# Substitutions in a minibinder against a Burkholderiaceae cupin domain protein

Target, a cupin domain protein from Burkholderiaceae: MPLHEQTERADTRVFRDANAPVDYCGKGQIQMNDEDIPLANQKVVYKILLTTDDYAVAQTTVAPGGETQWHHHTHVKDRFLVVKGVLTVETRIAGRTVSRQVRDHYTVEPGVVHHVKNETAGDVVYIMVQSGGASDIVLA

Starting binder: MEEFLEKAAEGMSIKELLEAVEEVIEEIKENKNDEDYDEDDLIELIVYMKVLVRKAESLEELIEIIKEFILKGRGYRKVVDQVFDVVFEDLAKK

Predicted starting complex, target first:
Amino acid sequence: MPLHEQTERADTRVFRDANAPVDYCGKGQIQMNDEDIPLANQKVVYKILLTTDDYAVAQTTVAPGGETQWHHHTHVKDRFLVVKGVLTVETRIAGRTVSRQVRDHYTVEPGVVHHVKNETAGDVVYIMVQSGGASDIVLA
Amino acid sequence: MEEFLEKAAEGMSIKELLEAVEEVIEEIKENKNDEDYDEDDLIELIVYMKVLVRKAESLEELIEIIKEFILKGRGYRKVVDQVFDVVFEDLAKK
């Protein structure tokens, strides 16, 4: 389990955009290959703010312990603009994990396997600006 | 000089900056594609966007600036990406 952003064990608060039929995996630039396989645990809340042919913009709140699965996008660049807290971004490079504590911004290039998580005691908020057209999500 | 233009832009209101960004984008769109534009226009766009993002006083205002820029630059992704690469790094430096 679980379905991402759905109920976490007991205390998940989840915001849903009325225009997002499947949590964060709808028709936006951030979507999953399978609607029943969540990208993130219930402590990650996405709000899709804009989708165009080339861009998606979302506001993401990551409660303590929130994280996404390891994944990559084949054509899409992810720009994380952290506006509150410190986001841990980890990438896989040559079979090794490189961990970064991001307080401002970080860009993940297309094809780079990564995940993000909140290892702090407070909420992390970031704006995701995703570019490169229709997004896919390839788990690991 | 970028420094001189930046100082002038700092004296402009958010509304004036948004109008200036739109005007520069329209000049860039006179090209047939997003790879054949005047480099001076790109520099000007970067400066206006840097100042505009710095002037944002709330998360909501920052988000609207980003969304407006994406919409005005629709079809010119390479230009928009280059601006974002510079502007987001600059914002982090405060």

Every structure and binding outcome here came from prediction rather than measurement.

## K to F at position 67, I to F at 70, V to L at 80, E to T at 89

This variant was predicted to bind far less tightly than the starting design. Binder K67, I70 and V80 had covered target L49, L50 and Y55. Larger side chains may have crowded that patch, but no reliable pose emerged.

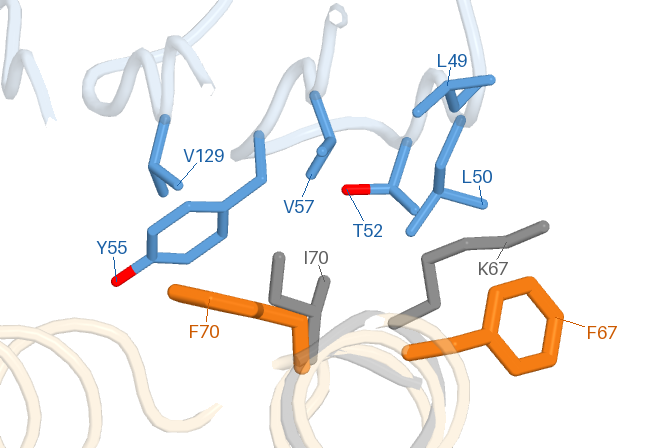
Binder F67 and F70 overlaid near target L49, L50 and Y55, with old side chains gray, new ones orange and target residues blue. In every panel, a dashed line is a polar contact in that particular model; the description keeps to bonds found in a majority of the models.

## I to V at position 63, K to Q at 67, R to M at 77, F to Y at 88

The binder's predicted hold was much weaker. Its shorter V63 lost target I127, M77 lost target D54, and both Y88 and F84 lost target V129, suggesting poorer hydrophobic packing against the strands.

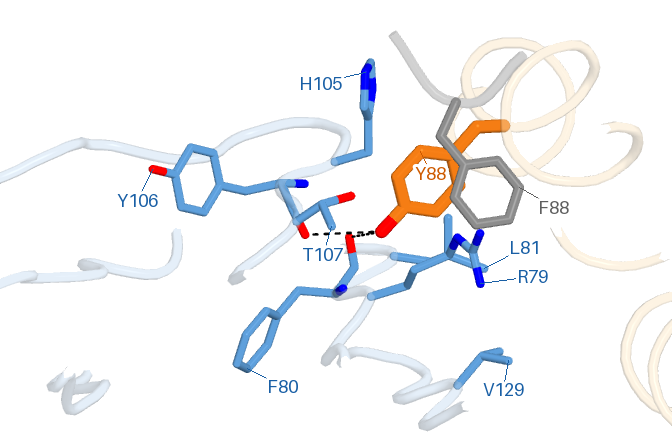
F to Y at position 88, near target R79, L81 and H105.

## K to I at position 67, I to L at 70, R to V at 74, R to H at 77

These substitutions impaired modelled binding. The binder shifted, and although I67 reached more of the target, D81 lost its hydrogen bonds to target Y55 and F84 left that ring. Those losses may have outweighed the gains.

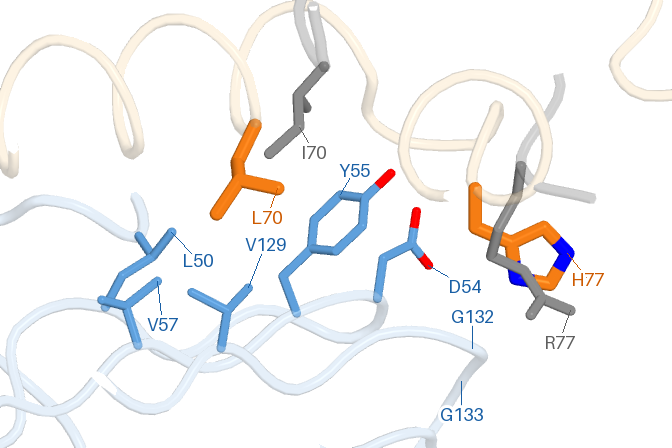
Binder H77 and L70, near target L50, D54 and Y55.

## L to K at position 59, I to V at 66, I to F at 70, A to I at 92

This variant was expected to bind far less tightly, and its placement was uncertain. Binder L59 had rested against target V83 and I127, a nonpolar surface probably ill suited to a charged lysine.

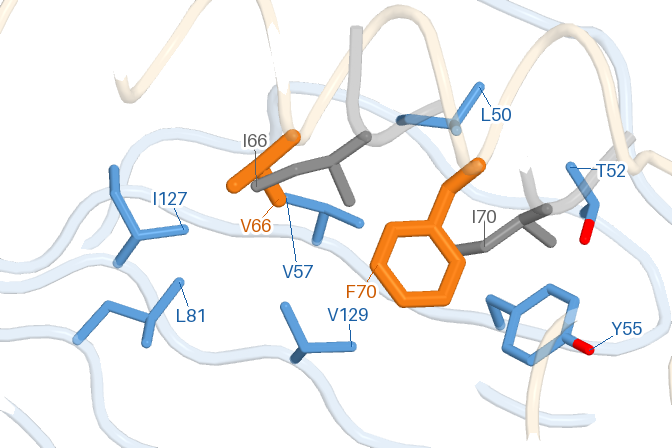
Binder F70 and V66, near target Y55, V57 and I127.

## R to N at position 77, D to W at 81, D to Q at 85

The computed hold was much weaker, with no dependable pose. Binder D81 and D85 had both formed salt bridges with target R79, so removing both acids plausibly left its positive charge unpaired.

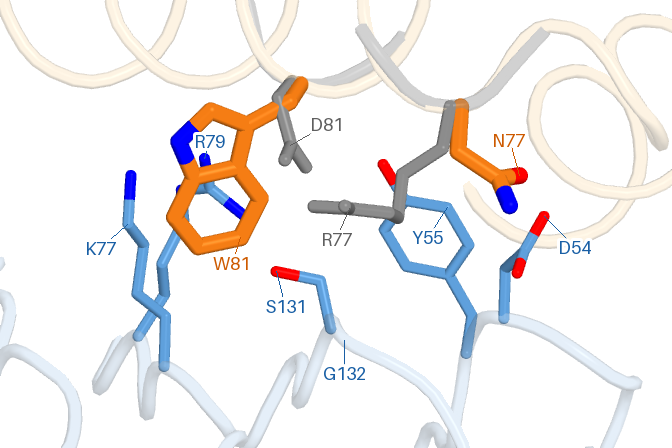
Binder W81 and N77 overlaid near target Y55, R79 and S131.

## M to Y at position 12, V to F at 53, D to E at 81, A to G at 92

Together, these substitutions boosted predicted binding. Binder E81, one carbon longer than aspartate, kept the hydrogen bonds to target Y55 and S131 and the salt bridge to R79, while adding packing against Y55 and a salt bridge to target K77. That reach was a plausible cause, though not isolated: binder Y12 and F53 made no lasting target contact, and G92 only grazed the surface. All four were carried forward in the running best.

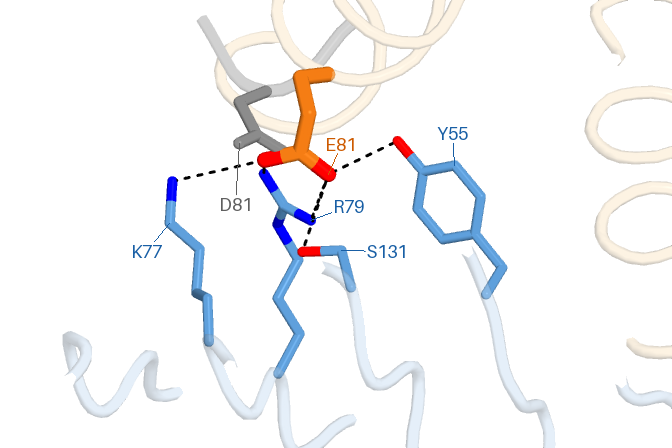
D to E at position 81, near target Y55, K77, R79 and S131.

## F to W at position 84, D to E at 85, E to P at 89

This variant was predicted to bind far less tightly than the running best and could not be placed reliably. Tryptophan may have overfilled binder F84's site against target Y55, R79 and V129, or proline may have disrupted the binder's fifth helix.

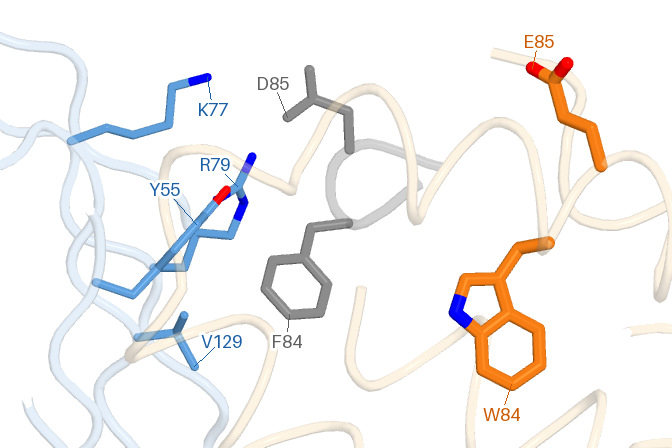
Binder W84 and E85 overlaid near target Y55, R79 and V129.

## G to K at position 11, F to L at 69, K to R at 94

The modelled hold was stronger. None of these binder positions touched the target consistently before or after, so the contacts did not explain the gain. All three substitutions joined the running best.

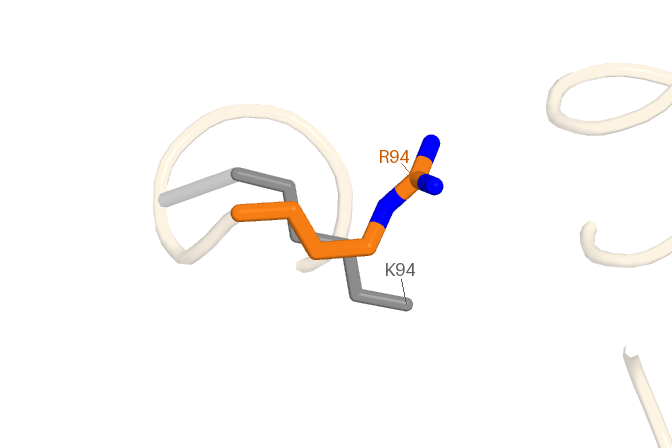
K to R at position 94, with no target residue close enough to draw.

## K to L at position 67, E to D at 81, D to Y at 85, F to Y at 88

Swapped into the running best, this set severely impaired predicted binding and gave no trustworthy pose. Shortening binder E81 and removing D85's charge may have undermined pairing with target K77 and R79.

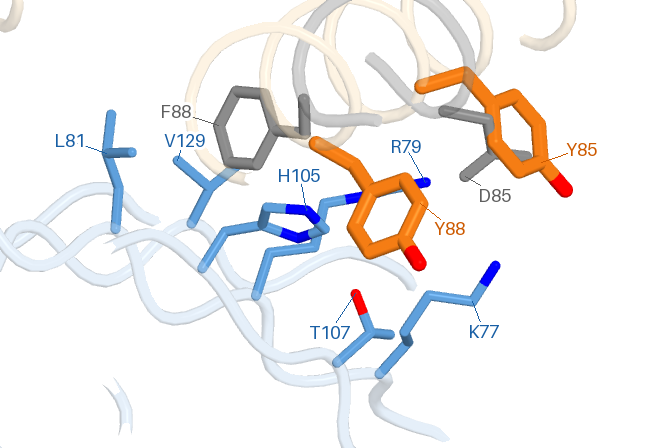
Binder Y88 and Y85 overlaid near target K77, R79 and H105.

## S to T at position 58, E to N at 64, L to I at 91

This variant was expected to bind about as well as the running best. Binder T58 and I91 only brushed the target, and N64 made no steady contact, consistent with mild changes at the periphery. None was kept.

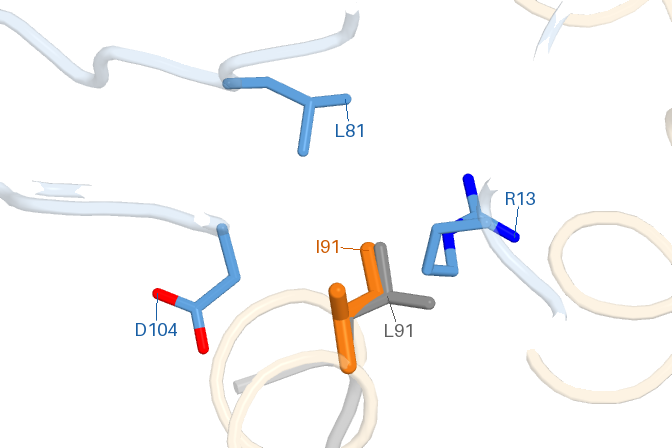
L to I at position 91, near target R13, L81 and D104.

## I to L at position 63, L to M at 71, V to M at 80, F to I at 84

The predicted hold was much weaker. The pose moved: binder I84 and I66 lost target V129, although F88 gained it, and binder L62 lost target L81. Every substitution preserved hydrophobicity, suggesting that shape mattered too.

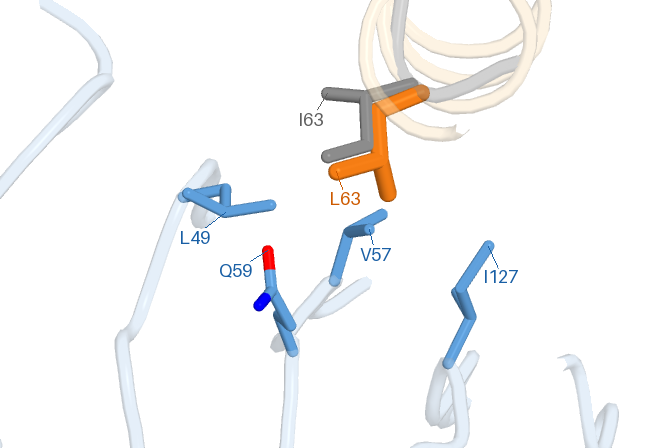
I to L at position 63, near target L49 and I127.

## I to M at position 66, F to Y at 88, G to R at 92

These substitutions sharply reduced computed binding. The binder shifted and M66 lost target V57, but Y88 kept the phenylalanine's partners and R92 settled against target H105. The contacts did not explain so large a drop.

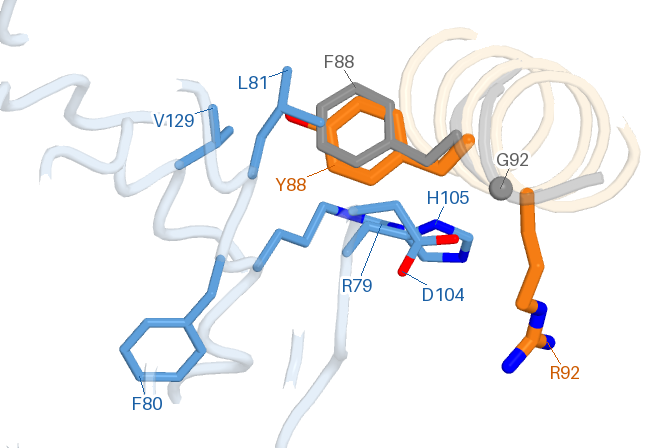
Binder Y88 and R92, near target L81, D104 and H105.

## K to Q at position 67, I to M at 70, D to Q at 85, F to Y at 88

This variant was predicted to bind far less tightly, with its pose unresolved. Neutral glutamine could not replace binder D85's salt bridge to target R79, and Y88's hydroxyl may have fitted poorly near target L81.

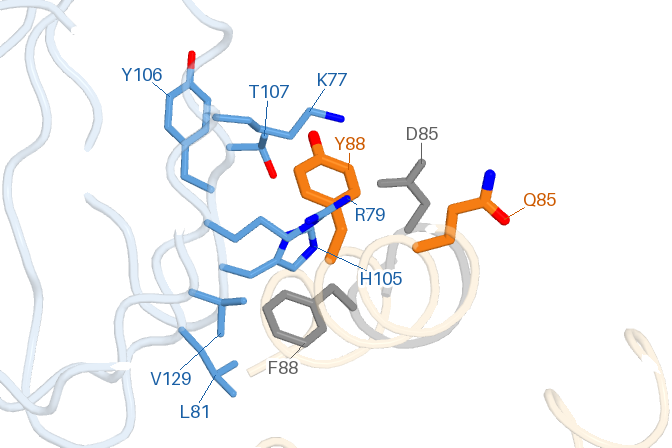
Binder Y88 and Q85 overlaid near target R79, L81 and H105.

## I to T at position 63, R to Y at 77, E to K at 81

The modelled hold was much weaker, and no convincing pose was found. Binder K81 probably faced repulsion from target K77 and R79, while polar T63 replaced a hydrophobic partner of target L49 and I127.

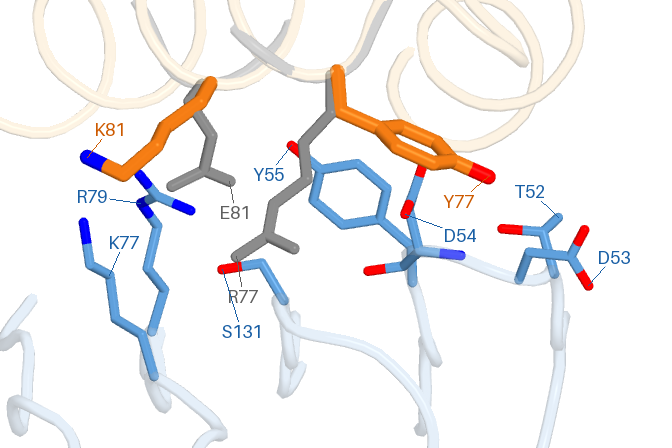
Binder Y77 and K81 overlaid near target D54, K77 and R79.

## I to W at position 63, K to I at 67, E to D at 81

This combination impaired predicted binding. In a shifted pose, binder W63 lost target I127, and D81 gave up the salt bridge to target K77 and packing against Y55. This again suggested, without proving, that glutamate's length helped.

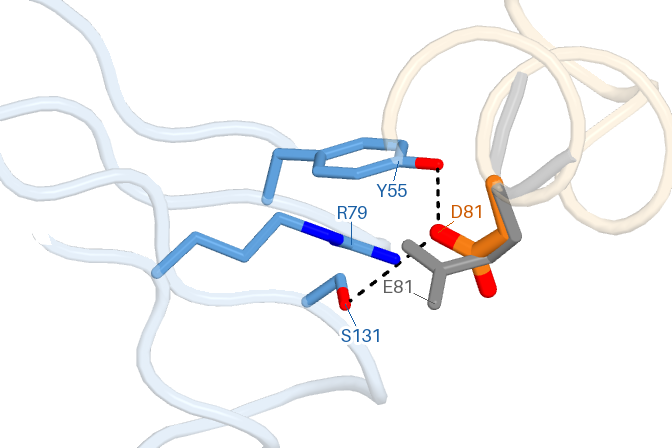
E to D at position 81, near target Y55, R79 and S131.

## K to M at position 67, E to Y at 81, D to W at 85, G to H at 92

This variant was expected to bind far less tightly and lacked a reliable pose. Bulky, uncharged rings replaced both binder acids facing target R79, probably at the cost of their salt bridges.

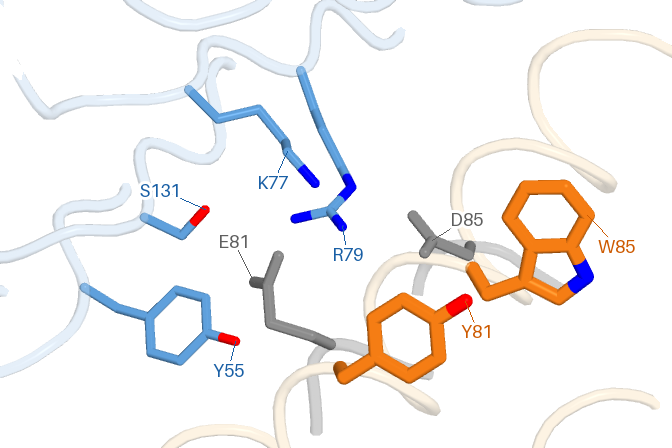
Binder Y81 and W85 overlaid near target Y55, K77 and R79.

## I to M at position 63, F to I at 84, L to F at 91

The computed hold was weaker. Binder M63 and F91 gained contacts, but I84 only skimmed target Y55, R79 and V129, and binder E81 lost a hydrogen bond to Y55. Packing elsewhere apparently did not compensate.

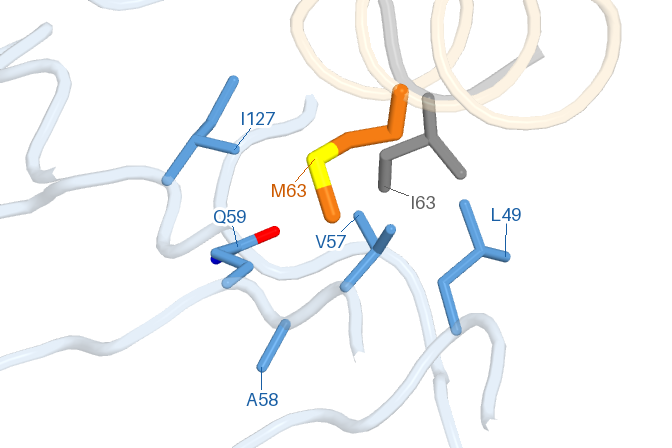
I to M at position 63, near target L49, Q59 and I127.

## K to R at position 67, R to Q at 77, F to E at 88, E to Q at 89

Introduced into the running best, these substitutions greatly impaired modelled binding. The binder shifted, and its E88 formed a salt bridge with target R79, but both E88 and L62 lost target L81. The new charge pair seemed a poor exchange for hydrophobic cover.

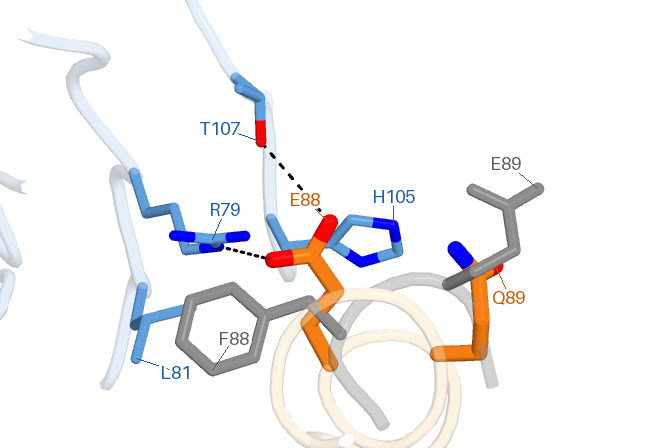
Binder E88 and Q89, near target R79, H105 and T107.

## The final design

The overall best, predicted to bind more tightly than the start, combined G to K at position 11, M to Y at 12, V to F at 53, F to L at 69, D to E at 81, A to G at 92 and K to R at 94.

Final binder: MEEFLEKAAEKYSIKELLEAVEEVIEEIKENKNDEDYDEDDLIELIVYMKVLFRKAESLEELIEIIKELILKGRGYRKVVEQVFDVVFEDLGKR

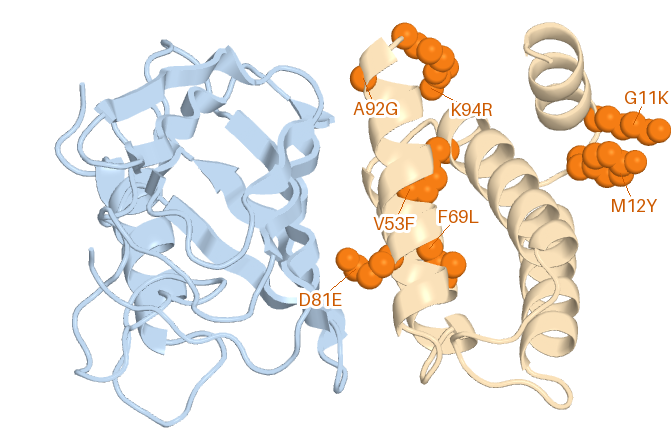
The final complex, with the target pale blue, the binder pale orange and substituted side chains as orange spheres.

## What the predictions favored

The binder's fourth and fifth helices carried the interface. Because substitutions came in groups, preferences at single positions remained inferences.

On the fourth helix, the predictions favored aliphatic L59, L62, I63, I66, I70 and L71 over the target's hydrophobic strands around L49, L50 and I127, with binder K67 alongside. On the fifth, they favored R77 against target D54 and G132, V80 against target Y55, and phenylalanines at 84 and 88 spanning target Y55, R79, L81, H105 and V129. Acids suited the target's basic K77 and R79, with binder E81 reaching both and D85 pairing with R79.

The predictions argued against removing or reversing those acidic charges, putting polar residues at 59 or 63, enlarging I70, or replacing either phenylalanine, even with something as similar as tyrosine at 88.